Researcher: A protein surface that mixes charged side chains with aromatic rings asks a binder to cover the rings without stranding any charge away from water. Our target, a ferredoxin from Ignavibacteriota, poses that problem.

The target sequence is: MPWIITRLCADCQDTACVKVCPVDCIYGLTVDDSNYRKQLFIHPEECINCAACEPECPWGAIFEDAATPEIFKEDIEINAKIFEAHPKEEFTTTPEPIKTHPSPEEIEENYKKWGYQK

The starting nanobody is: QVQLVESGGGLVRPGGSLRLSCAASGSIVSRYIMGWYRQAPGKQRELVARIGSLGYTNYADSVKGRFTISRDNAKNAVYLQMNSLKPEDTAVYYCNAYKGFKPDYDYWGQGTQVTVSS

In silico complex, binder last:
Amino acid sequence: MPWIITRLCADCQDTACVKVCPVDCIYGLTVDDSNYRKQLFIHPEECINCAACEPECPWGAIFEDAATPEIFKEDIEINAKIFEAHPKEEFTTTPEPIKTHPSPEEIEENYKKWGYQK
Amino acid sequence: QVQLVESGGGLVRPGGSLRLSCAASGSIVSRYIMGWYRQAPGKQRELVARIGSLGYTNYADSVKGRFTISRDNAKNAVYLQMNSLKPEDTAVYYCNAYKGFKPDYDYWGQGTQVTVSS
Repeated sequence: MPWIITRLCADCQDTACVKVCPVDCIYGLTVDDSNYRKQLFIHPEECINCAACEPECPWGAIFEDAATPEIFKEDIEINAKIFEAHPKEEFTTTPEPIKTHPSPEEIEENYKKWGYQK
Repeated sequence: QVQLVESGGGLVRPGGSLRLSCAASGSIVSRYIMGWYRQAPGKQRELVARIGSLGYTNYADSVKGRFTISRDNAKNAVYLQMNSLKPEDTAVYYCNAYKGFKPDYDYWGQGTQVTVSS
């Protein structure tokens, strides 16, 4: 799995990453499931490993598999499992943004929320 | 191109069992999300069971505990074991395969009739 979206995206969903994906493989879940945070996910079988999405996320939520912080290692598996747990009809490639253009303070507050030190 | 061929349908009394098979062309069963859907007359096609490339299974609430999806990668086949059949299970059953959510990765069989009747 080359690129994943971590829990740093949860309840943030800027969605700038969606626009730059050349294969439209970044999805939002359209139904409620308490096993999955409200965030975006990269489809592991569709991803072509181009890295275009990573710099577009102002929340810094997107990582290559190998570079994923230890505290987020479980998100690698979650990013794959959701596409097996839900049928394709419960996903969208046009998710609504939640928090766009965050200030540096808002980003730092999100890092503290998850115990993340950049 | 992927081709899917269902078999094992037929007439069975309530409480009986059937095993549906789905044979796939090429070695795709290990790499695709495989599923069974059904469509009763006048109703929309609905998910029955799904098994992913990572082995996660999902079942419609109406069949949980009675139906089991399984995969044989060596035979490139997927099965649906249907136990404790009810008249409400009467439908055409379709095998489905998809790898990504794009149309080029979404394949359907022609269907096999299952009739549960006294």

Modeller: Every structure and outcome here is a computed prediction, and none comes from an experiment. Numbering runs sequentially along each chain, not by an antibody scheme. Mutations are always in the binder, and each variant is compared with the best design so far, the reference.

Researcher: The starting design has no reliable pose, so its contacts are unknown. Would L54K in CDR2 with G100F in CDR3 bind better or worse?

Modeller: Worse than the reference, by prediction. The pair adds charge and bulk, but no dependable pose emerges to explain the loss.

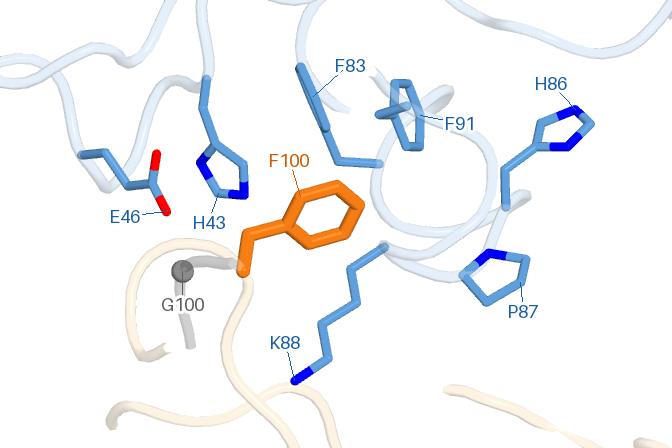
G100F near target His43, Phe83 and Lys88, with the old residue gray, the new one orange and target residues blue. Dashes in these pictures mark polar contacts in a single prediction; the text counts only contacts that most of the models share.

Researcher: Is binding better after K99N and K102V, which remove positive charges from CDR3?

Modeller: No, it is predicted to be worse. An acidic target may favor those lysines, though no trustworthy contacts show it here.

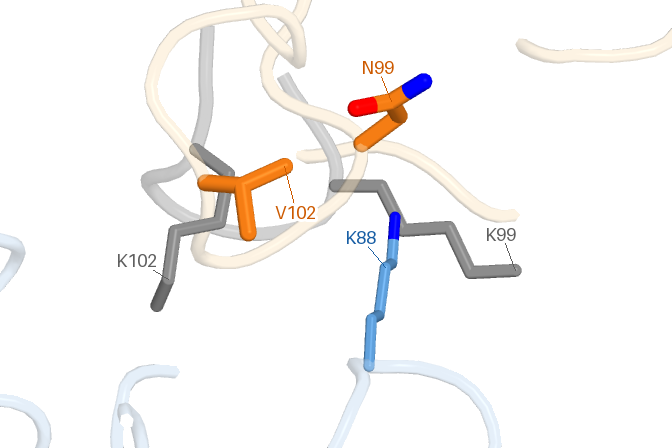
K99N and K102V near target Lys88, with the old binder laid onto the new pose.

Researcher: Evaluate L54I with Y56I in CDR2: better binder, worse, or equivalent?

Modeller: Equivalent, as modelled. The two β-branched side chains leave the pose unresolved, and the reference stays.

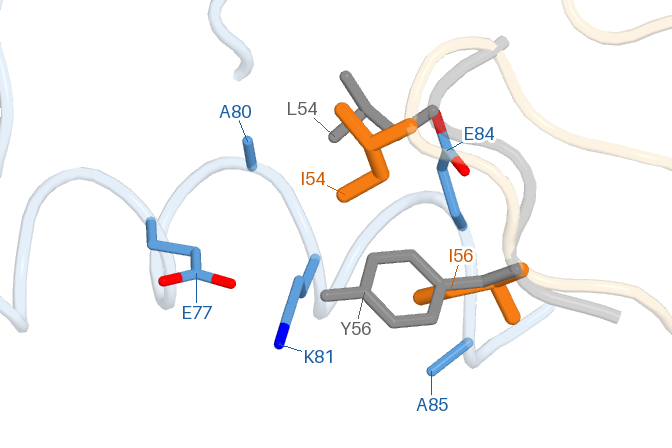
L54I and Y56I beside target Lys81, Glu84 and Ala85.

Researcher: Does I33L in CDR1 weaken or strengthen the association?

Modeller: It is predicted to weaken it. Only a branch point moves, and there are no reliable contacts to say why that matters.

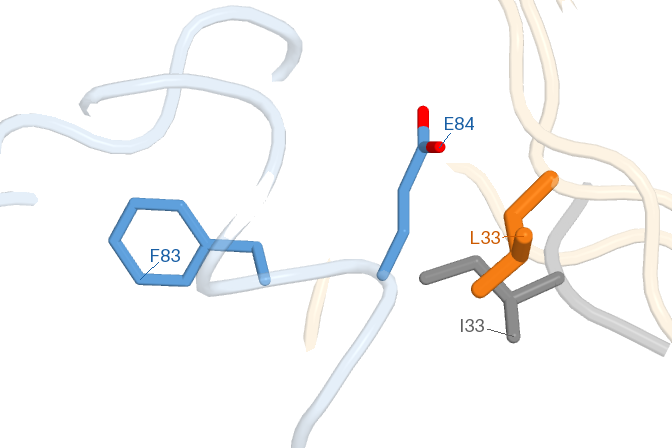
I33L beside target Phe83 and Glu84.

Researcher: After S53N and L54D in CDR2, does the nanobody bind more or less avidly?

Modeller: Less avidly, the prediction suggests. The acidic target might repel another carboxylate, but the placement remains uncertain.

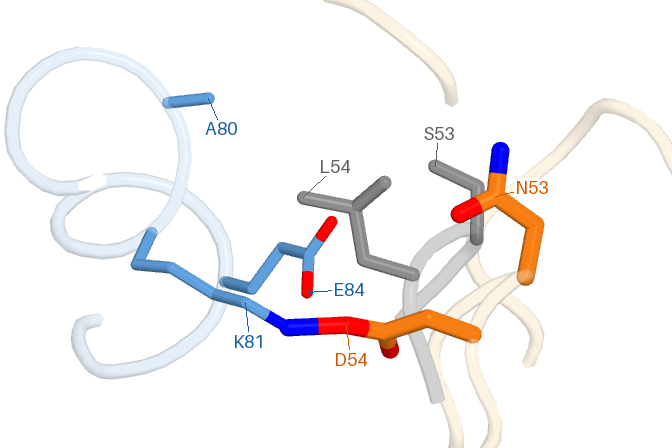
S53N and L54D near target Ala80, Lys81 and Glu84.

Researcher: Would L54I, Y56F and N58L in CDR2, plus F101T in CDR3, bind better or worse?

Modeller: Worse, as computed. CDR2 becomes greasier and CDR3 loses a ring, with no clear pose to separate the effects.

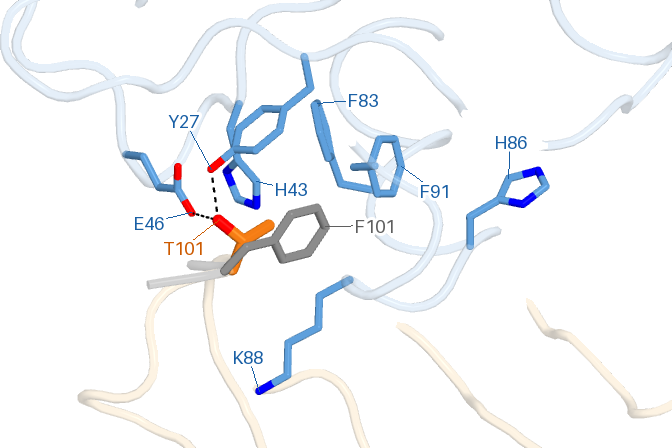
F101T among target Tyr27, His43, Phe83 and Phe91.

Researcher: Is binding better after R50S in CDR2, or not?

Modeller: It is expected to be worse. A long, positive hydrogen-bond donor is gone, though its partners in the starting design are unknown.

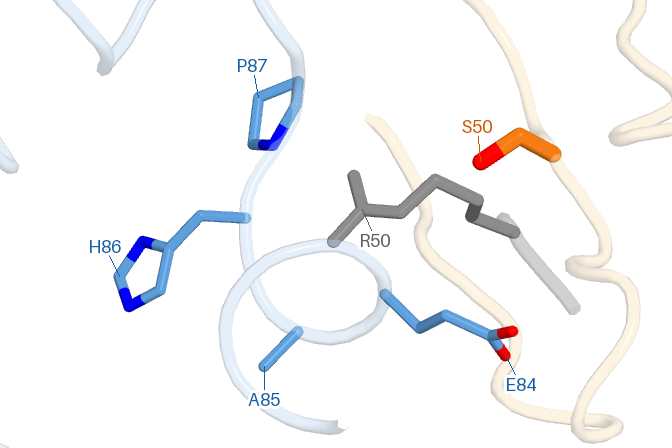
R50S near target Glu84, Ala85 and Pro87.

Researcher: How about R31T in CDR1, S53N and Y56V in CDR2, and F101L in CDR3: better, worse, or equivalent?

Modeller: A better binder by prediction, and the new reference, now with a credible pose. Binder Leu101 nestles among target Tyr27, His43, Phe83, Lys88 and Phe91, and its backbone hydrogen-bonds to target Glu46. The backbone of binder Asn53 bonds to target Glu84, binder Val56 rests on target Lys81, Glu84 and Ala85, and binder Thr31 makes no lasting contact. Leucine plausibly fits the aromatic patch better than phenylalanine, but no single mutation can take the credit.

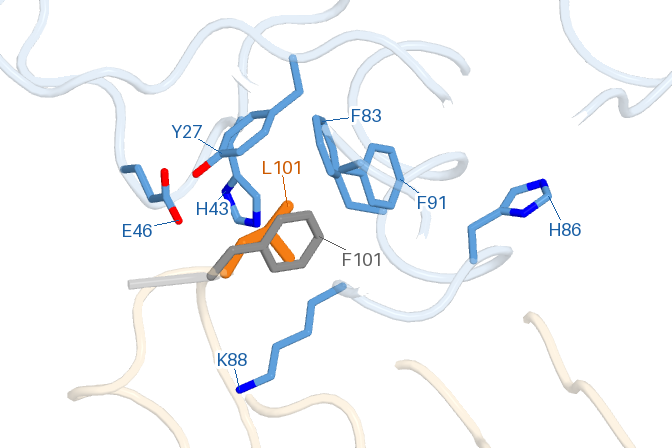
F101L among target Tyr27, His43, Phe83 and Phe91.

Researcher: Binder Asn58 hydrogen-bonds to the backbone of target Ala85, and binder Leu101 occupies that patch. Do N58T and L101F weaken or strengthen the association?

Modeller: They weaken it in the model, and the pose becomes uncertain again. The ring may be too bulky, or threonine may miss the hydrogen bond.

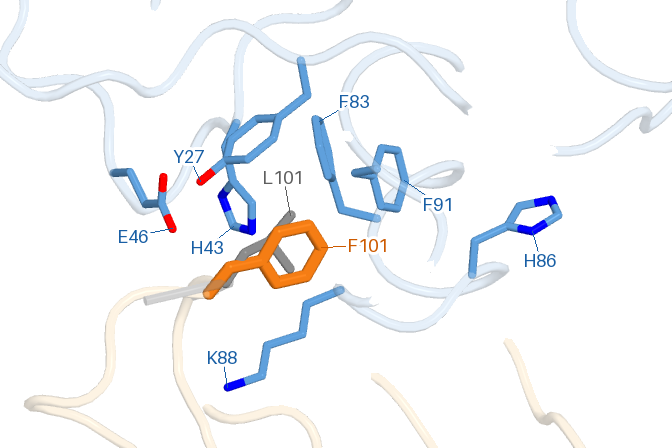
L101F among target Tyr27, His43, Phe83 and Phe91.

Researcher: N58F replaces the same asparagine, and Y98W enlarges a CDR3 residue that grazes target His86, Pro87 and Lys88. Is binding more or less avid?

Modeller: Less avid, by prediction, with no settled pose. Phenylalanine's side chain cannot hydrogen-bond, and either larger residue could crowd the target loop.

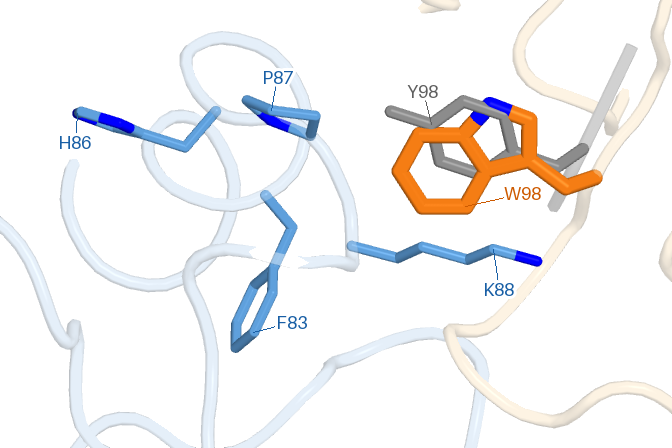
Y98W beside target His86, Pro87 and Lys88.

Researcher: Gly52 in CDR2 only brushes target Glu84. Would G52A bind better or worse?

Modeller: Far better than the reference, as computed, so it is carried forward. Binder Ala52 presses against target Glu84. In the framework, Tyr37 gains packing and a hydrogen bond with target Glu89, and Leu47 meets target Pro87. Binder Ile33 loses its packing with target Glu84, as does binder Leu54 with target Ala80 and Lys81. The methyl probably fills a gap or steadies the loop, reseating the nanobody.

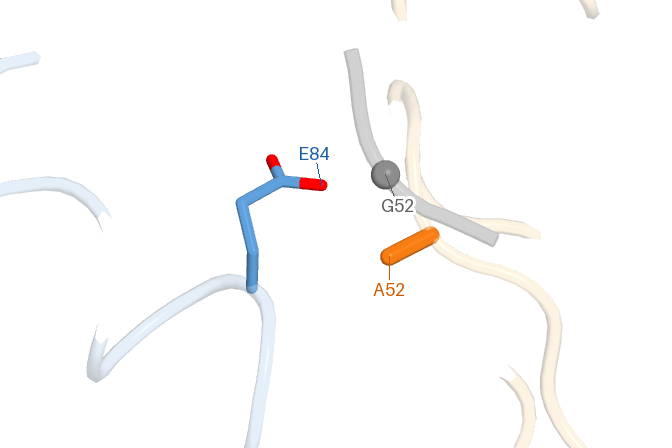
G52A beside target Glu84.

Researcher: Binder Arg50 hydrogen-bonds to the target backbone at Phe83 and Glu84 and lies against target Pro87. Tyr105 in CDR3 leans on target Glu46. Is binding better after R50S and Y105I?

Modeller: No, it is predicted to be far worse, and the pose is no longer reliable. Serine likely cannot reach that backbone, consistent with R50S alone earlier, though losing the tyrosine may contribute.

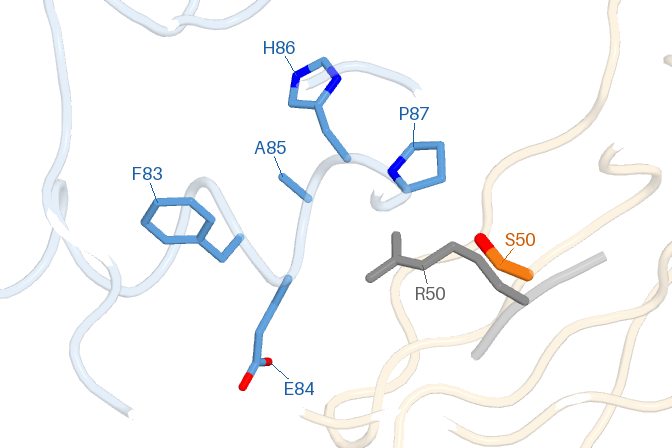
R50S near target Phe83, Glu84 and Pro87.

Researcher: Binder Val56 now just skims target Glu84 and Ala85. Evaluate V56Y: better, worse, or equivalent?

Modeller: Equivalent in the model, so valine stays. Tyrosine covers both residues more fully, but binder Asn53 loses its hydrogen bond to target Glu84, perhaps cancelling the gain.

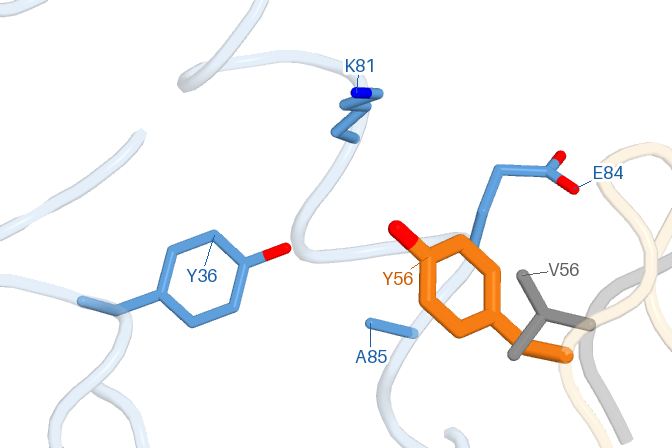
V56Y near target Tyr36, Lys81, Glu84 and Ala85.

Researcher: Binder Gly100 lightly contacts target His43 and Glu46, next to binder Leu101 in the aromatic patch. Do G100S and L101S weaken or strengthen the association?

Modeller: They are predicted to weaken it greatly, leaving no convincing pose. Serine is probably too small and polar for the patch, and the loop may also need glycine's flexibility.

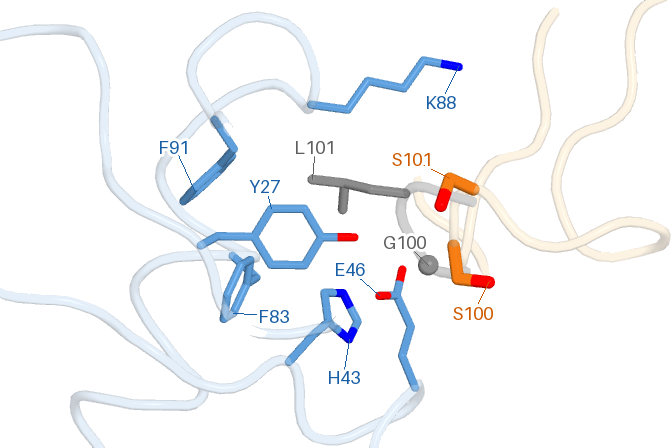
G100S and L101S laid onto the earlier pose, near target Tyr27, His43, Glu46 and Phe83.

Researcher: A52S alters the methyl against target Glu84, and L101V shortens the leucine among the rings. Does this variant bind more or less avidly?

Modeller: Far less avidly, the model suggests, and its contacts are unresolved. Valine may fall short of the rings, or the hydroxyl may be costly to bury.

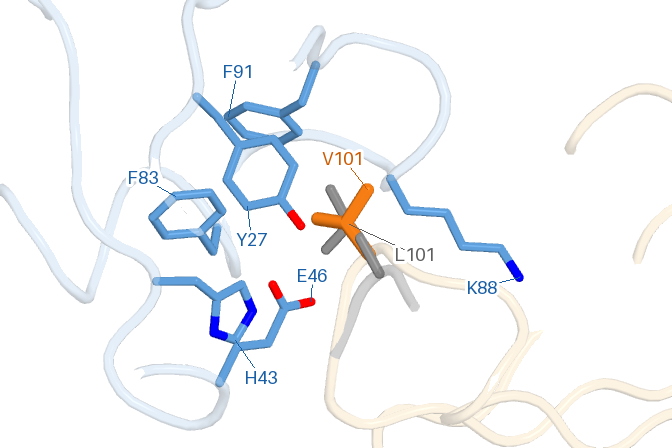
L101V among target Tyr27, His43, Phe83 and Phe91.

Researcher: A52P and L101R change those same positions, together with Y105R, which faces target Glu46, and D106E, at a CDR3 salt bridge to target Lys88. Would that bind better or worse?

Modeller: Far worse, by prediction, with no clear placement. Proline could distort CDR2 and arginine could bury charge among the rings, but the four effects cannot be separated.

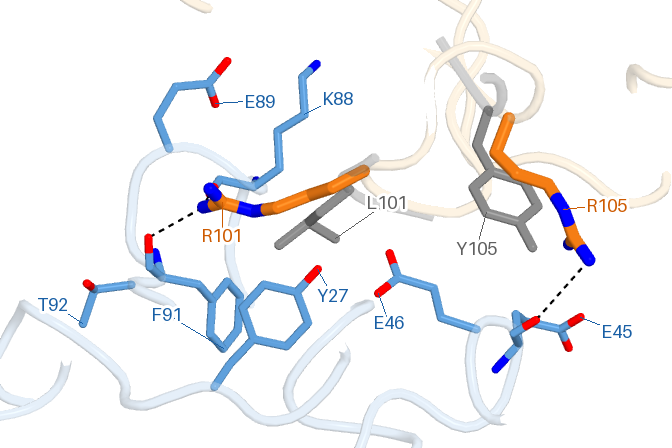
L101R and Y105R near target Tyr27, Glu45, Glu46 and Phe91.

Researcher: Binder Val56 still skims target Glu84 and Ala85, while Asn96 in CDR3 hydrogen-bonds to target Lys88. Is binding better after V56Y with N96D?

Modeller: Better, yes, as computed, and this becomes the reference. Binder Asp96 forms a salt bridge with target Lys88, and binder Tyr56 covers target Glu84 and Ala85. Binder Ile33 and Tyr37 gain packing with target Glu84 and Lys88 respectively, while binder Asn58 and Tyr98 lose hydrogen bonds to the target backbone. Since V56Y alone is neutral, the new charge pair likely supplies the gain, at least alongside tyrosine.

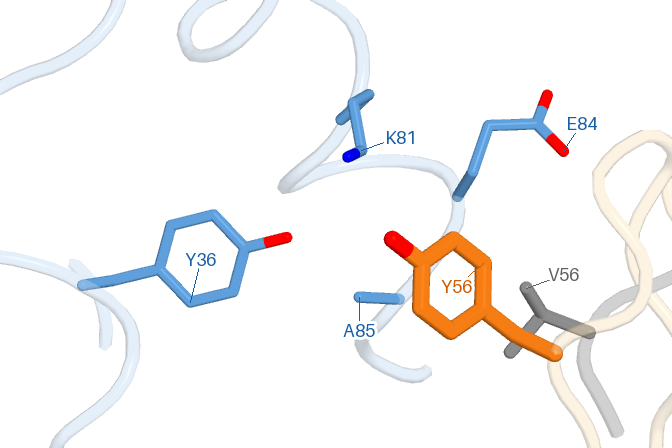
V56Y near target Tyr36, Lys81, Glu84 and Ala85.

Researcher: Binder Tyr98 and Asp106 engage target Lys88, and binder Leu101 sits among the rings. Binder Lys102 pairs with target Glu46 and hydrogen-bonds to target Tyr27 and the backbone of target Asp24. Evaluate Y98S, L101I, K102E and D106S: better, worse, or equivalent?

Modeller: A far worse binder in the prediction, without a dependable pose. Glutamate probably repels target Asp24 and Glu46, the serines would loosen the hold on target Lys88, and isoleucine may fit poorly. Any of these could contribute.

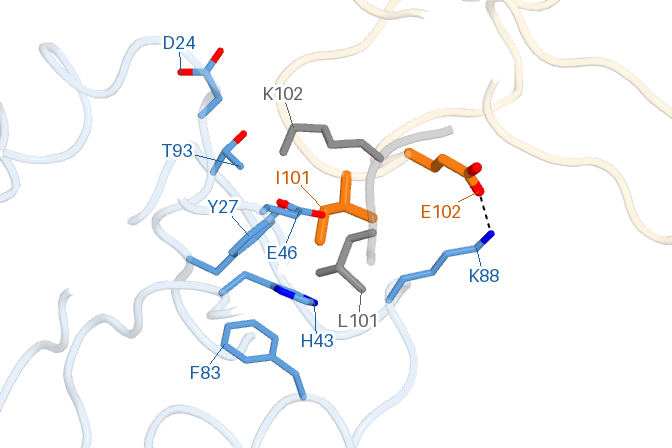
L101I and K102E near target Asp24, Tyr27, His43 and Glu46.

Researcher: Which design comes out best overall?

Modeller: The one carrying R31T, G52A, S53N, N96D and F101L, with its original Tyr56 restored. It is predicted to bind far better than the start, with moderate confidence in the interface.

Its sequence is: QVQLVESGGGLVRPGGSLRLSCAASGSIVSTYIMGWYRQAPGKQRELVARIANLGYTNYADSVKGRFTISRDNAKNAVYLQMNSLKPEDTAVYYCDAYKGLKPDYDYWGQGTQVTVSS

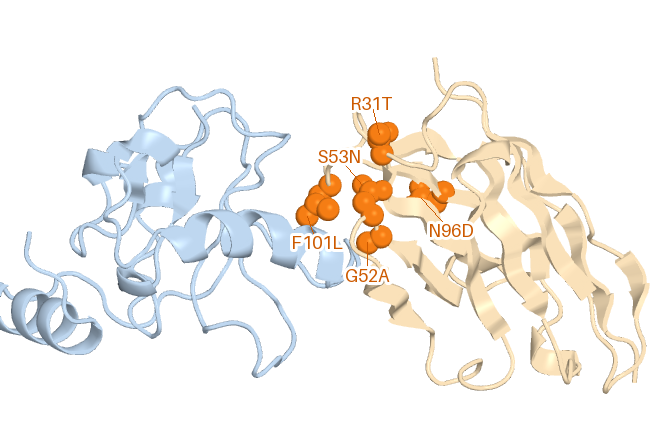
The final complex, with the target pale blue, the binder pale orange and side chains that differ from the start as orange spheres.

Researcher: What does this target want from a binder?

Modeller: The predictions favor leucine at binder position 101, against target Tyr27, His43, Phe83 and Phe91, although that position only ever changes alongside others. Around it they favor complementary charges: binder Asp96 and Asp106 for target Lys88, and binder Lys102 for target Glu46 and its neighbors.

At the target helix they favor a small methyl at binder position 52 against target Glu84, the clearest single gain, and a long donor, binder Arg50, reaching the backbone. Framework Tyr37 and Leu47 support the adjoining target loop, while binder position 56 accepts valine or tyrosine.

They disfavor shortening binder Arg50 to serine. On the weaker evidence of combined mutations, they also disfavor replacing binder Leu101, removing or reversing the charge of Lys102, and putting serine or proline at position 52.